# A nanobody against a bacterial DUF2442 protein

The nanobody covers a patch of its target, a bacterial DUF2442 domain-containing protein, where strands and loops meet short helical stretches. Nonpolar side chains lie there among acidic ones and exposed backbone. All structures and binding effects here come from computation, not measurement.

Target: MVKITHLEVLEPFQLHLVFDDGVEKIIDGTQFIGEDSFTKPLADPLYFKQVQIYKNGRGIYWSNDYDICPDNLRYYIHAIETRSLQTTQVA

Starting nanobody: QVQLQESGGGLVQAGGSLRLSCAASGNTSSIGYMGWYRQAPGKEREFVAGILRSITSYADSVKGRFTISRDNAKNTVYLQMNSLKPEDTAVYYCAAYLSSTLGFYWGQGTQVTVSS

The two are predicted to dock like this:
Amino acid sequence: MVKITHLEVLEPFQLHLVFDDGVEKIIDGTQFIGEDSFTKPLADPLYFKQVQIYKNGRGIYWSNDYDICPDNLRYYIHAIETRSLQTTQVA
Amino acid sequence: QVQLQESGGGLVQAGGSLRLSCAASGNTSSIGYMGWYRQAPGKEREFVAGILRSITSYADSVKGRFTISRDNAKNTVYLQMNSLKPEDTAVYYCAAYLSSTLGFYWGQGTQVTVSS
């Protein structure tokens, strides 16, 4: 399980994440927002930006206990931008 | 590219009402979120109201007085402002968020002035 080492909210709903494997992602957070009681509050940008990293780096969470595991954020969730220290483009 | 045009601002007495409109044009098919923000002189821009799909959100200071709505056929969002107070005086900005890579877009702003 990767760990999250940095989290920043880019207004209104983007998550800028850095993982302990050196990967950096920007994720469109609107993809988490639904009609259920856990995710519907995320549509409020003031609430969305209150997201935090768990102390052990093993997820991000909001105050209503909705959370997202780091492996989902790293491997399975759509990113606007992804960077890797290992990527070198060969023309 | 998305362009946002606000209208409906003006001068109104306290207790009065105004309706702001924001028309989106250009590549509008990917707009998911639209919202209203305001900025009073010497203050930071603050969130007022937003709509994402059918979900509406309001700042605490405007709940019960302001209503956001959207006409998807016209790509237009509205802010109905009732029971206006002098504290509501600000430049009101429309904003649109396009999901994924297209970014966050702002209108030019419209002045709302509430006199006592």

Numbering is sequential along each chain, not by an antibody scheme. Each step modifies the incumbent, the best design so far, and is judged against it. Substitutions always refer to the binder.

## Step 1: S57V+T101S

Ser57 in CDR2 hydrogen-bonds to the backbone of target Ala43 and rests on Asp44, while Thr101 in CDR3 grazes target Ile80. The way I see it, this pair is a large predicted gain for binding, and it becomes the incumbent.

Val57 packs against both of serine's partners, and binder Tyr33 takes over the bond to Ala43. The Ser101 backbone bonds to target Gln14. Some packing elsewhere is lost, and neither substitution can be credited alone.

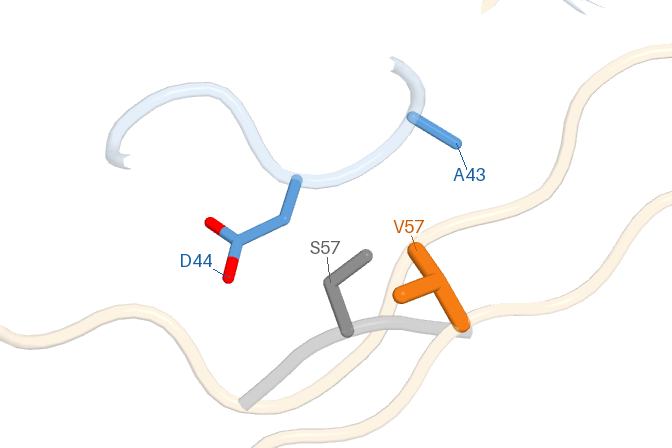
S57V beside target Ala43 and Asp44, with the old side chain gray, the new one orange and target residues blue. Each close-up shows one of several predicted models, with close polar atoms joined by dashes; a bond that most other predictions lack is treated as absent in the text.

## Step 2: Y97P+L98T

In CDR3, Tyr97 lies against target Pro12, Phe13, Gln14, Asp28 and Thr30, hydrogen-bonding to Gln14 and Asp28. Leu98 brushes Gln14. The predicted verdict on this variant: a badly impaired binder.

No reliable binding arrangement emerges. Proline removes both ring and hydroxyl and constrains the backbone, making it the likelier cause.

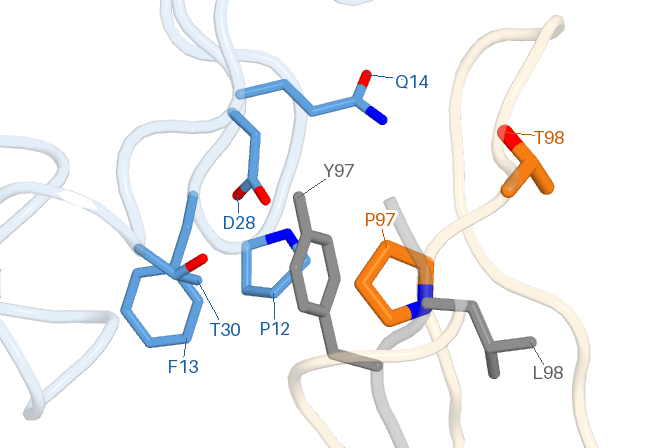
Y97P+L98T with target Pro12, Phe13, Gln14, Asp28 and Thr30.

## Step 3: Y33W+V57S+L102I

Tyr33 in CDR1 contacts target Phe13 and Ala43, Val57 covers target Ala43 and Asp44, and Leu102 in CDR3 meets target Leu10. Swapping in these substitutions is expected to leave a much weaker binder.

The nanobody docks differently. Trp33 lies on target Pro12, Phe13 and Pro45 without the Ala43 bond, Ser57 hardly reaches Ala43, and Ile102 has no stable partner. Losing valine's packing may let the pose slip.

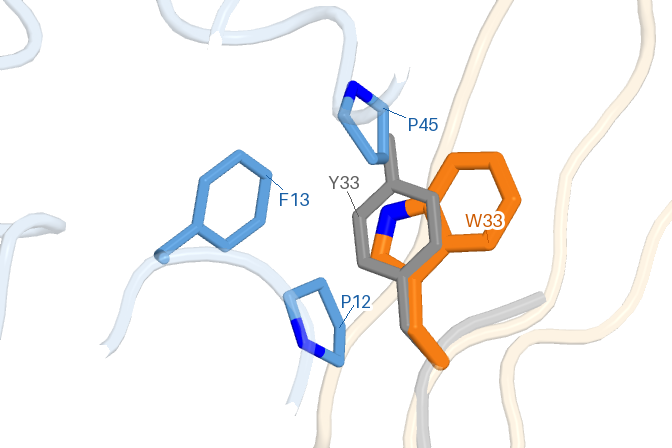
Y33W with target Pro12, Phe13 and Pro45, the old binder superposed on the new pose.

## Step 4: Y33V+T56W+G103K

Tyr33 bonds to the target's Ala43 backbone, Thr56 in CDR2 skims target Lys40, and Gly103 in CDR3 pairs backbone to backbone with target Glu11. I read the combination as a large predicted loss.

The pose becomes uncertain. Valine cannot replace tyrosine's hydrogen bond, and lysine may disturb the backbone pairing.

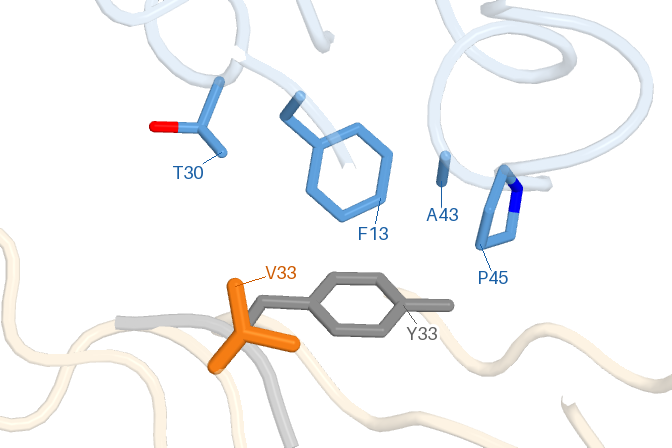
Y33V near target Phe13, Thr30, Ala43 and Pro45.

## Step 5: Y33F+V57T+S101R

Tyr33 and Val57 both contact target Ala43, and Ser101 bonds through its backbone to target Gln14. Verdict for this entry: severely impaired in the prediction.

No convincing complex forms. Phenylalanine lacks the hydroxyl that presumably reaches Ala43, though a more polar position 57 or a bulky arginine could also matter.

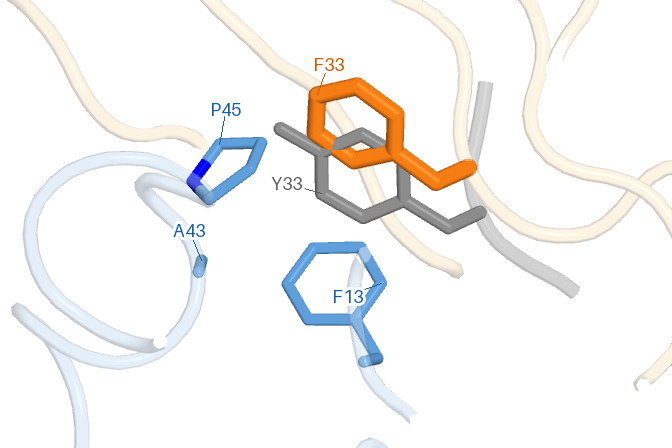
Y33F near target Phe13, Ala43 and Pro45.

## Step 6: S54Y+Y97F

Ser54 in CDR2 hydrogen-bonds to target Glu35, and Tyr97 to target Gln14 and Asp28. Making both swaps is predicted to weaken binding greatly.

The nanobody finds no dependable placement. One hydroxyl is removed and another moved far outward, so both acidic target residues may lose their partners.

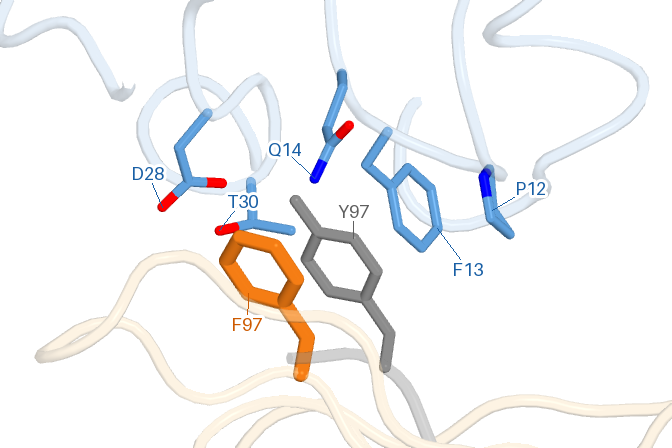
Y97F among target Pro12, Phe13, Gln14, Asp28 and Thr30.

## Step 7: I55V+S100G

Ile55 in CDR2 sits against target Ile33, Gly34, Glu35 and Lys40, while Ser100 in CDR3 has no consistent contact. To my eye this is a predicted gain, and the pair joins the incumbent.

Val55 keeps the same partners with a smaller side chain. Gly100 lightly touches target Gln14 and Ile80, and binder Ser99 gains a hydrogen bond to target Asp28. Glycine's flexibility may help the loop settle, though the substitutions are not tested separately.

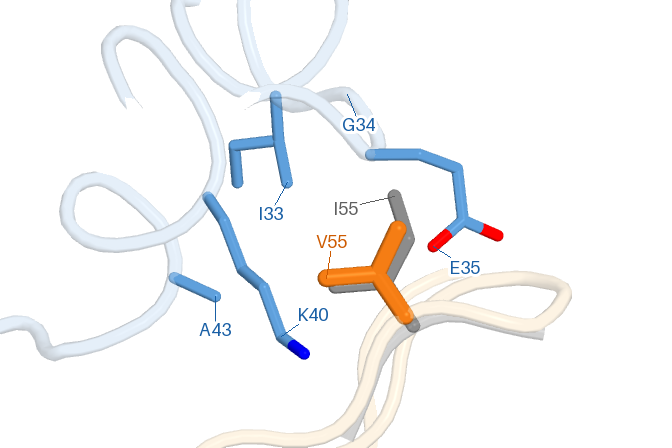
I55V against target Ile33, Gly34, Glu35, Lys40 and Ala43.

## Step 8: V55T+L102Y

Val55 nestles between target Ile33 and Lys40, and Leu102 touches target Leu10. The computed verdict: a greatly impaired binder.

The docking is unresolved. Threonine matches valine's shape but puts a hydroxyl into a packing site, which may be costly alongside the larger tyrosine.

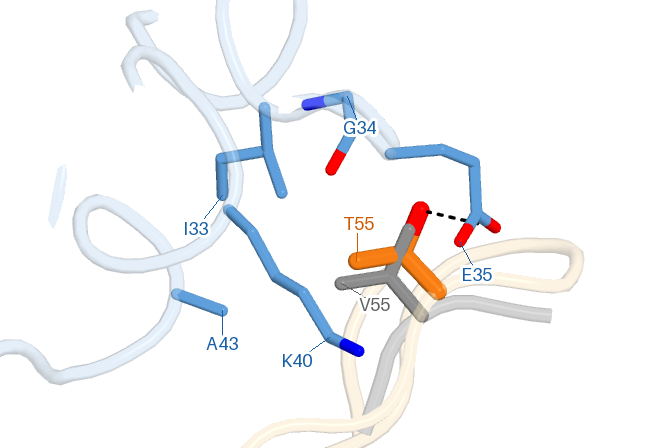
V55T beside target Ile33, Gly34, Glu35, Lys40 and Ala43.

## Step 9: V55A+V57G+G103A

The valines cover target Ile33 to Glu35, Lys40, Ala43 and Asp44, and Gly103 pairs with target Glu11. With these swaps, predicted binding is far weaker.

No trustworthy pose remains. Trimming both valines probably strips CDR2 of much of its packing, and any effect of Ala103 is hidden.

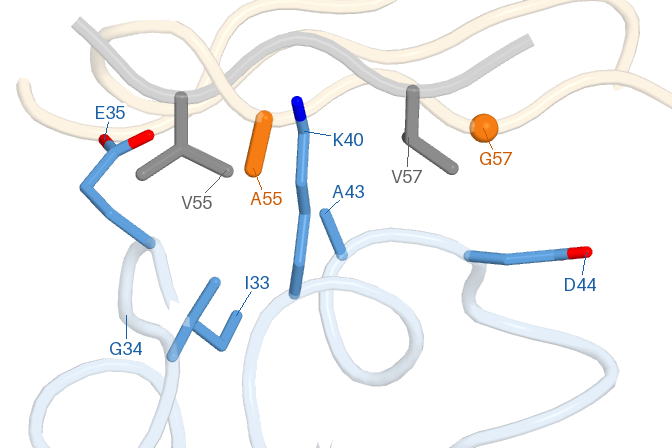
V55A+V57G with target Ile33, Gly34, Glu35, Lys40, Ala43 and Asp44.

## Step 10: L52Y+G103K

Leu52 in CDR2 leans on target Thr30 and Ile33, and Gly103 bonds to the target's Glu11 backbone. As I see it, the predicted loss is large.

The complex is poorly defined. Tyrosine may crowd leucine's space, but G103K also appears in step 4 and could suffice to explain this.

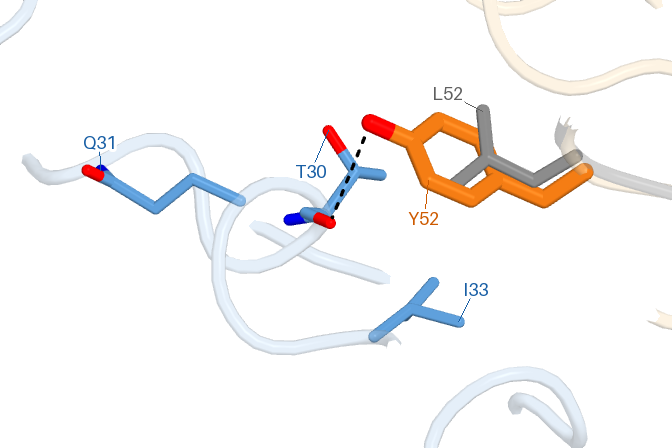
L52Y near target Thr30, Gln31 and Ile33.

## Step 11: T56V+F104Y

Thr56 only brushes target Lys40, while Phe104 in CDR3 contacts target Pro12 and Pro45. This entry's predicted verdict: heavily impaired.

Val56 stays peripheral, and Tyr104 keeps only Pro12. Binder Tyr37 reaches target Pro45 and the Gly100 backbone bonds to target Asp28, but Tyr33 and Ser99 lose their hydrogen bonds. The added hydroxyl may suit the nonpolar prolines poorly and shift the interface.

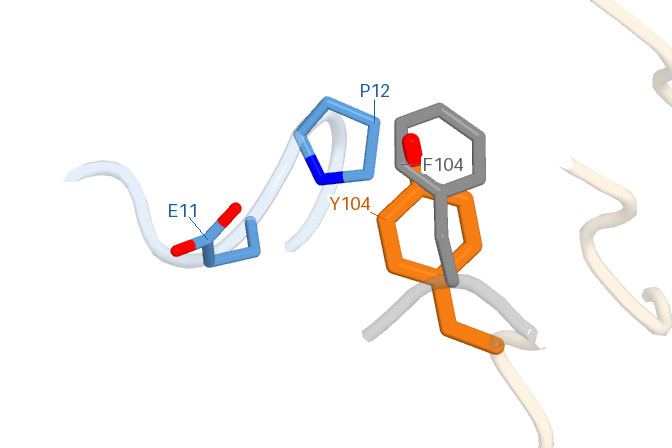
F104Y by target Glu11 and Pro12, the old binder superposed on the new pose.

## Step 12: L52R+Y97W

Leu52 touches target Thr30 and Ile33, and Tyr97 spans the patch from target Pro12 to Asp28. Swapping both is expected to give a far weaker binder.

No pose is credible. Arginine brings charge to a largely nonpolar contact, and tryptophan probably cannot reproduce tyrosine's hydrogen-bond geometry.

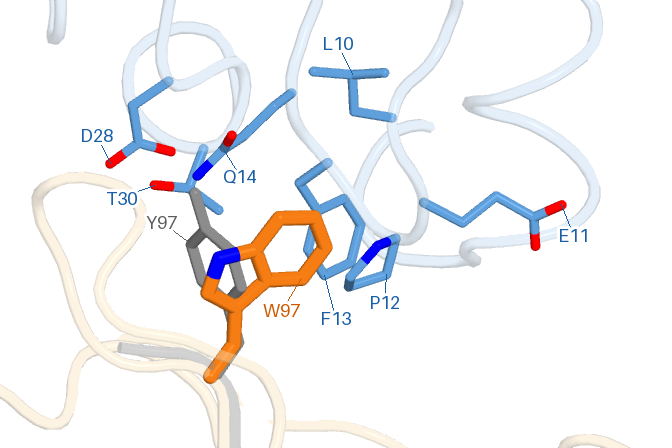
Y97W, overlaid on the earlier pose, near target Pro12, Phe13, Gln14, Asp28 and Thr30.

## Step 13: Y33Q+V55I

Tyr33 bridges target Phe13 and Ala43, and Val55 contacts target Ile33 through Glu35 and Lys40. I count this as a large predicted loss.

The placement is unreliable. Earlier incumbents accommodate Ile55, so suspicion falls on Gln33, which can donate a hydrogen bond but offers Phe13 no ring.

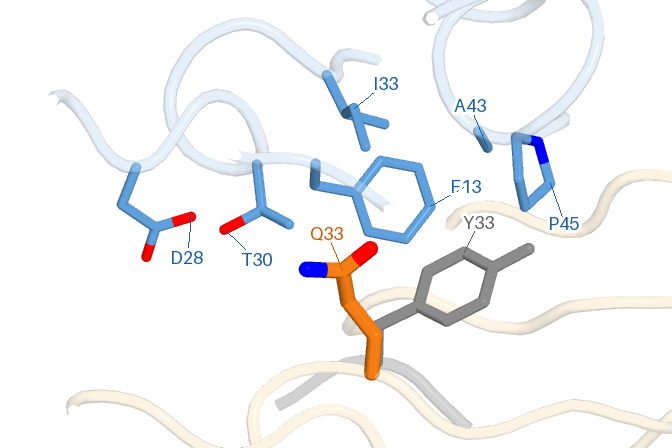
Y33Q, overlaid on the earlier pose, near target Phe13, Ala43 and Pro45.

## Step 14: S101D+L102Y

Ser101 bonds to target Gln14, and Leu102 rests on target Leu10. The modelled verdict: an impaired binder.

Asp101 preserves the backbone bond, and Tyr102 touches both Leu10 and target Glu11. These contacts do not explain the decline, though added negative charge near an acidic surface might.

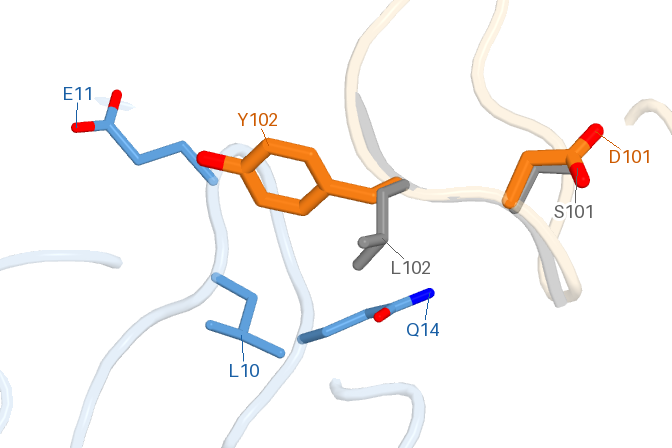
S101D+L102Y with target Leu10, Glu11 and Gln14.

## Step 15: T56N+Y97F

Thr56 grazes target Lys40, while Tyr97 hydrogen-bonds to target Gln14 and Asp28. These swaps leave a much weaker predicted binder.

Again the pose is indeterminate. With Thr56 contributing little contact, and step 6 sharing Y97F, the missing tyrosine hydroxyl is the leading explanation.

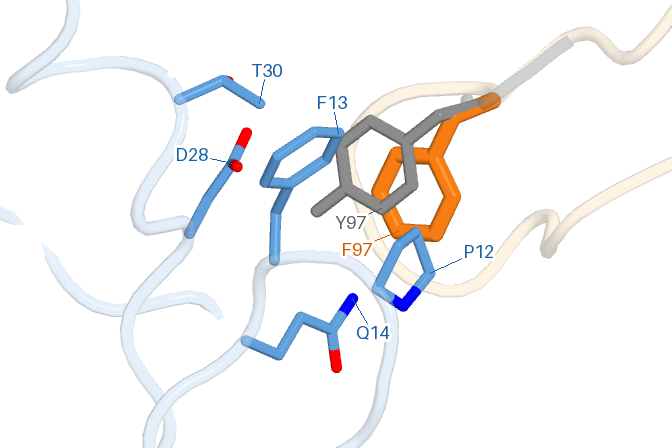
Y97F, overlaid on the earlier pose, among target Pro12, Phe13, Gln14, Asp28 and Thr30.

## Step 16: V55I+V57N+G100S

Val55 meets target Ile33 to Glu35 and Lys40, Val57 covers target Ala43 and Asp44, and Gly100 skims target Gln14 and Ile80. My reading is a large predicted loss.

No clear docking emerges. The variant is simply the step 1 design with Asn57, which points to a preference for nonpolar packing at that position.

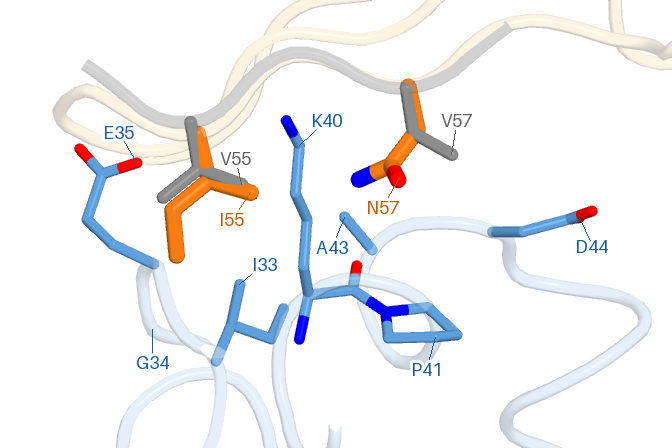
V55I+V57N, overlaid on the earlier pose, near target Ile33, Glu35, Lys40, Ala43 and Asp44.

## Step 17: G32A+Y33W+L102I

Gly32 in CDR1 has no lasting contact, Tyr33 engages target Phe13 and Ala43, and Leu102 touches target Leu10. The predicted verdict: an improved binder, which becomes the incumbent.

Ala32 brushes target Thr30, and Ile102 keeps Leu10. Trp33 packs on target Phe13 and Pro45 and retains the Ala43 backbone bond, presumably through its indole NH. Y33W and L102I also appear in step 3, so their value seems to depend on context: Val57, Ala32 or the step 7 substitutions.

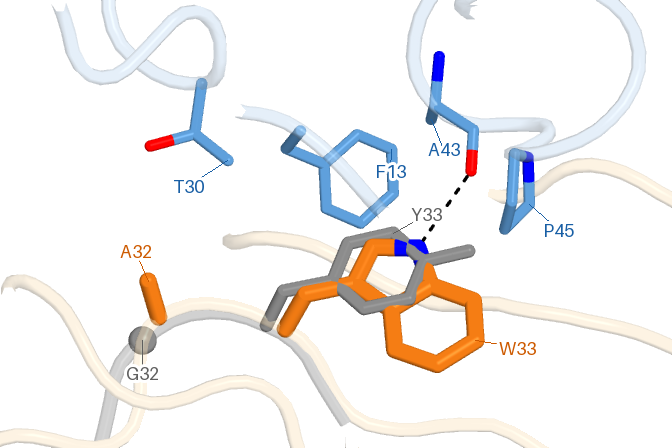
G32A+Y33W with target Phe13, Thr30, Ala43 and Pro45.

## Step 18: V55T+F104W

Val55 packs against target Ile33, Gly34, Glu35 and Lys40, and Phe104 against target Pro12 and Pro45. Swapping these in is expected to weaken binding sharply.

Thr55 hydrogen-bonds to Glu35 and keeps Lys40 but gives up Ile33 and Gly34, while Trp104 retains both prolines. The new bond apparently fails to repay the lost packing, although tryptophan's bulk may contribute.

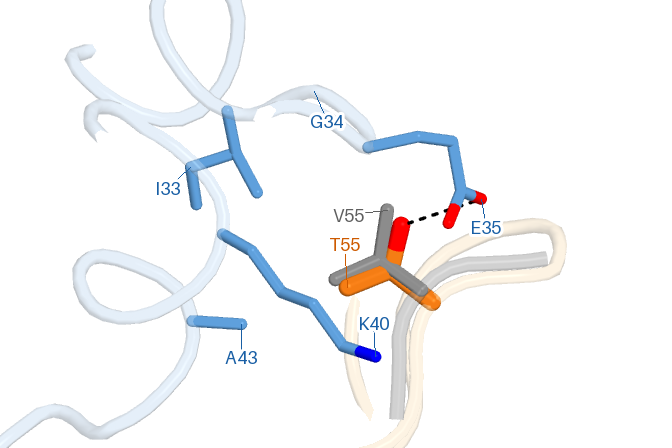
V55T against target Ile33, Gly34, Glu35, Lys40 and Ala43.

## Step 19: T56Q+V57A+F104M

Thr56 skims target Lys40, Val57 contacts target Lys40, Ala43 and Asp44, and Phe104 spans target Pro12 and Pro45. I see a large predicted loss here.

Gln56 remains marginal, Ala57 holds only Ala43, and Met104 only Pro12. Thinner packing at both sites is the probable cause.

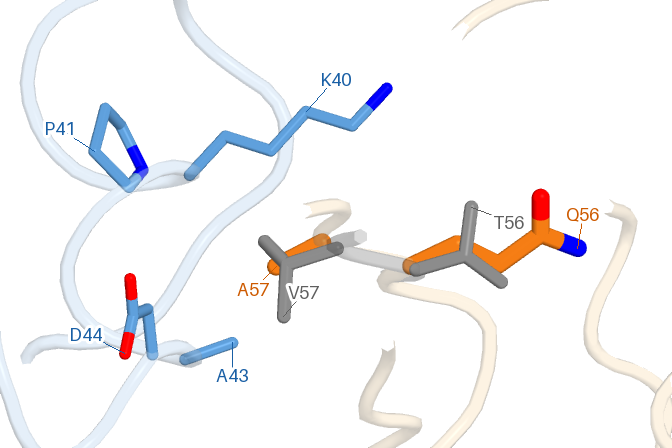
T56Q+V57A near target Lys40, Pro41, Ala43 and Asp44.

## What the target wants

The best design is that of step 17, carrying G32A+Y33W+I55V+S57V+S100G+T101S+L102I. It is predicted to bind far better than the start, with a confidently modelled interface.

Final nanobody: QVQLQESGGGLVQAGGSLRLSCAASGNTSSIAWMGWYRQAPGKEREFVAGILRSVTVYADSVKGRFTISRDNAKNTVYLQMNSLKPEDTAVYYCAAYLSGSIGFYWGQGTQVTVSS

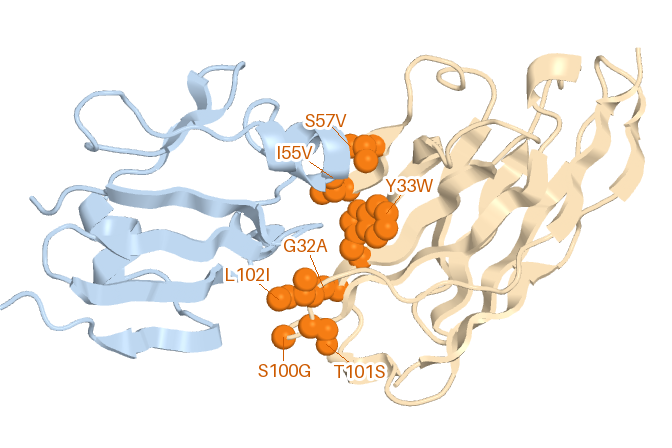
The final complex, with the target pale blue, the binder pale orange and side chains that differ from the start as orange spheres.

The predictions favor aromatic binder residues around the target's Pro12, Phe13 and Pro45. Position 97 suits tyrosine, whose ring packs while the residue bonds to target Gln14 and Asp28. Position 33 suits a ring that can also donate a hydrogen bond to the target's Ala43 backbone: tyrosine or, in the right context, tryptophan. Phe104 and framework Phe47 add nonpolar cover around target Pro45.

In CDR2, the predictions favor compact nonpolar side chains, Leu52, Val55 and Val57, with the binder's Arg53 bonding to the target's Ile33 backbone and Ser54 to Glu35. In CDR3, they favor small residues at 99 to 101, an aliphatic one at 102 against target Leu10, and Gly103 for backbone pairing with target Glu11.

They disfavor replacing Tyr97 or Phe104, removing the ring or donor at 33, enlarging 52 or 103, and shrinking the valines or making them polar. Because substitutions come in groups, these position-by-position preferences remain inferences.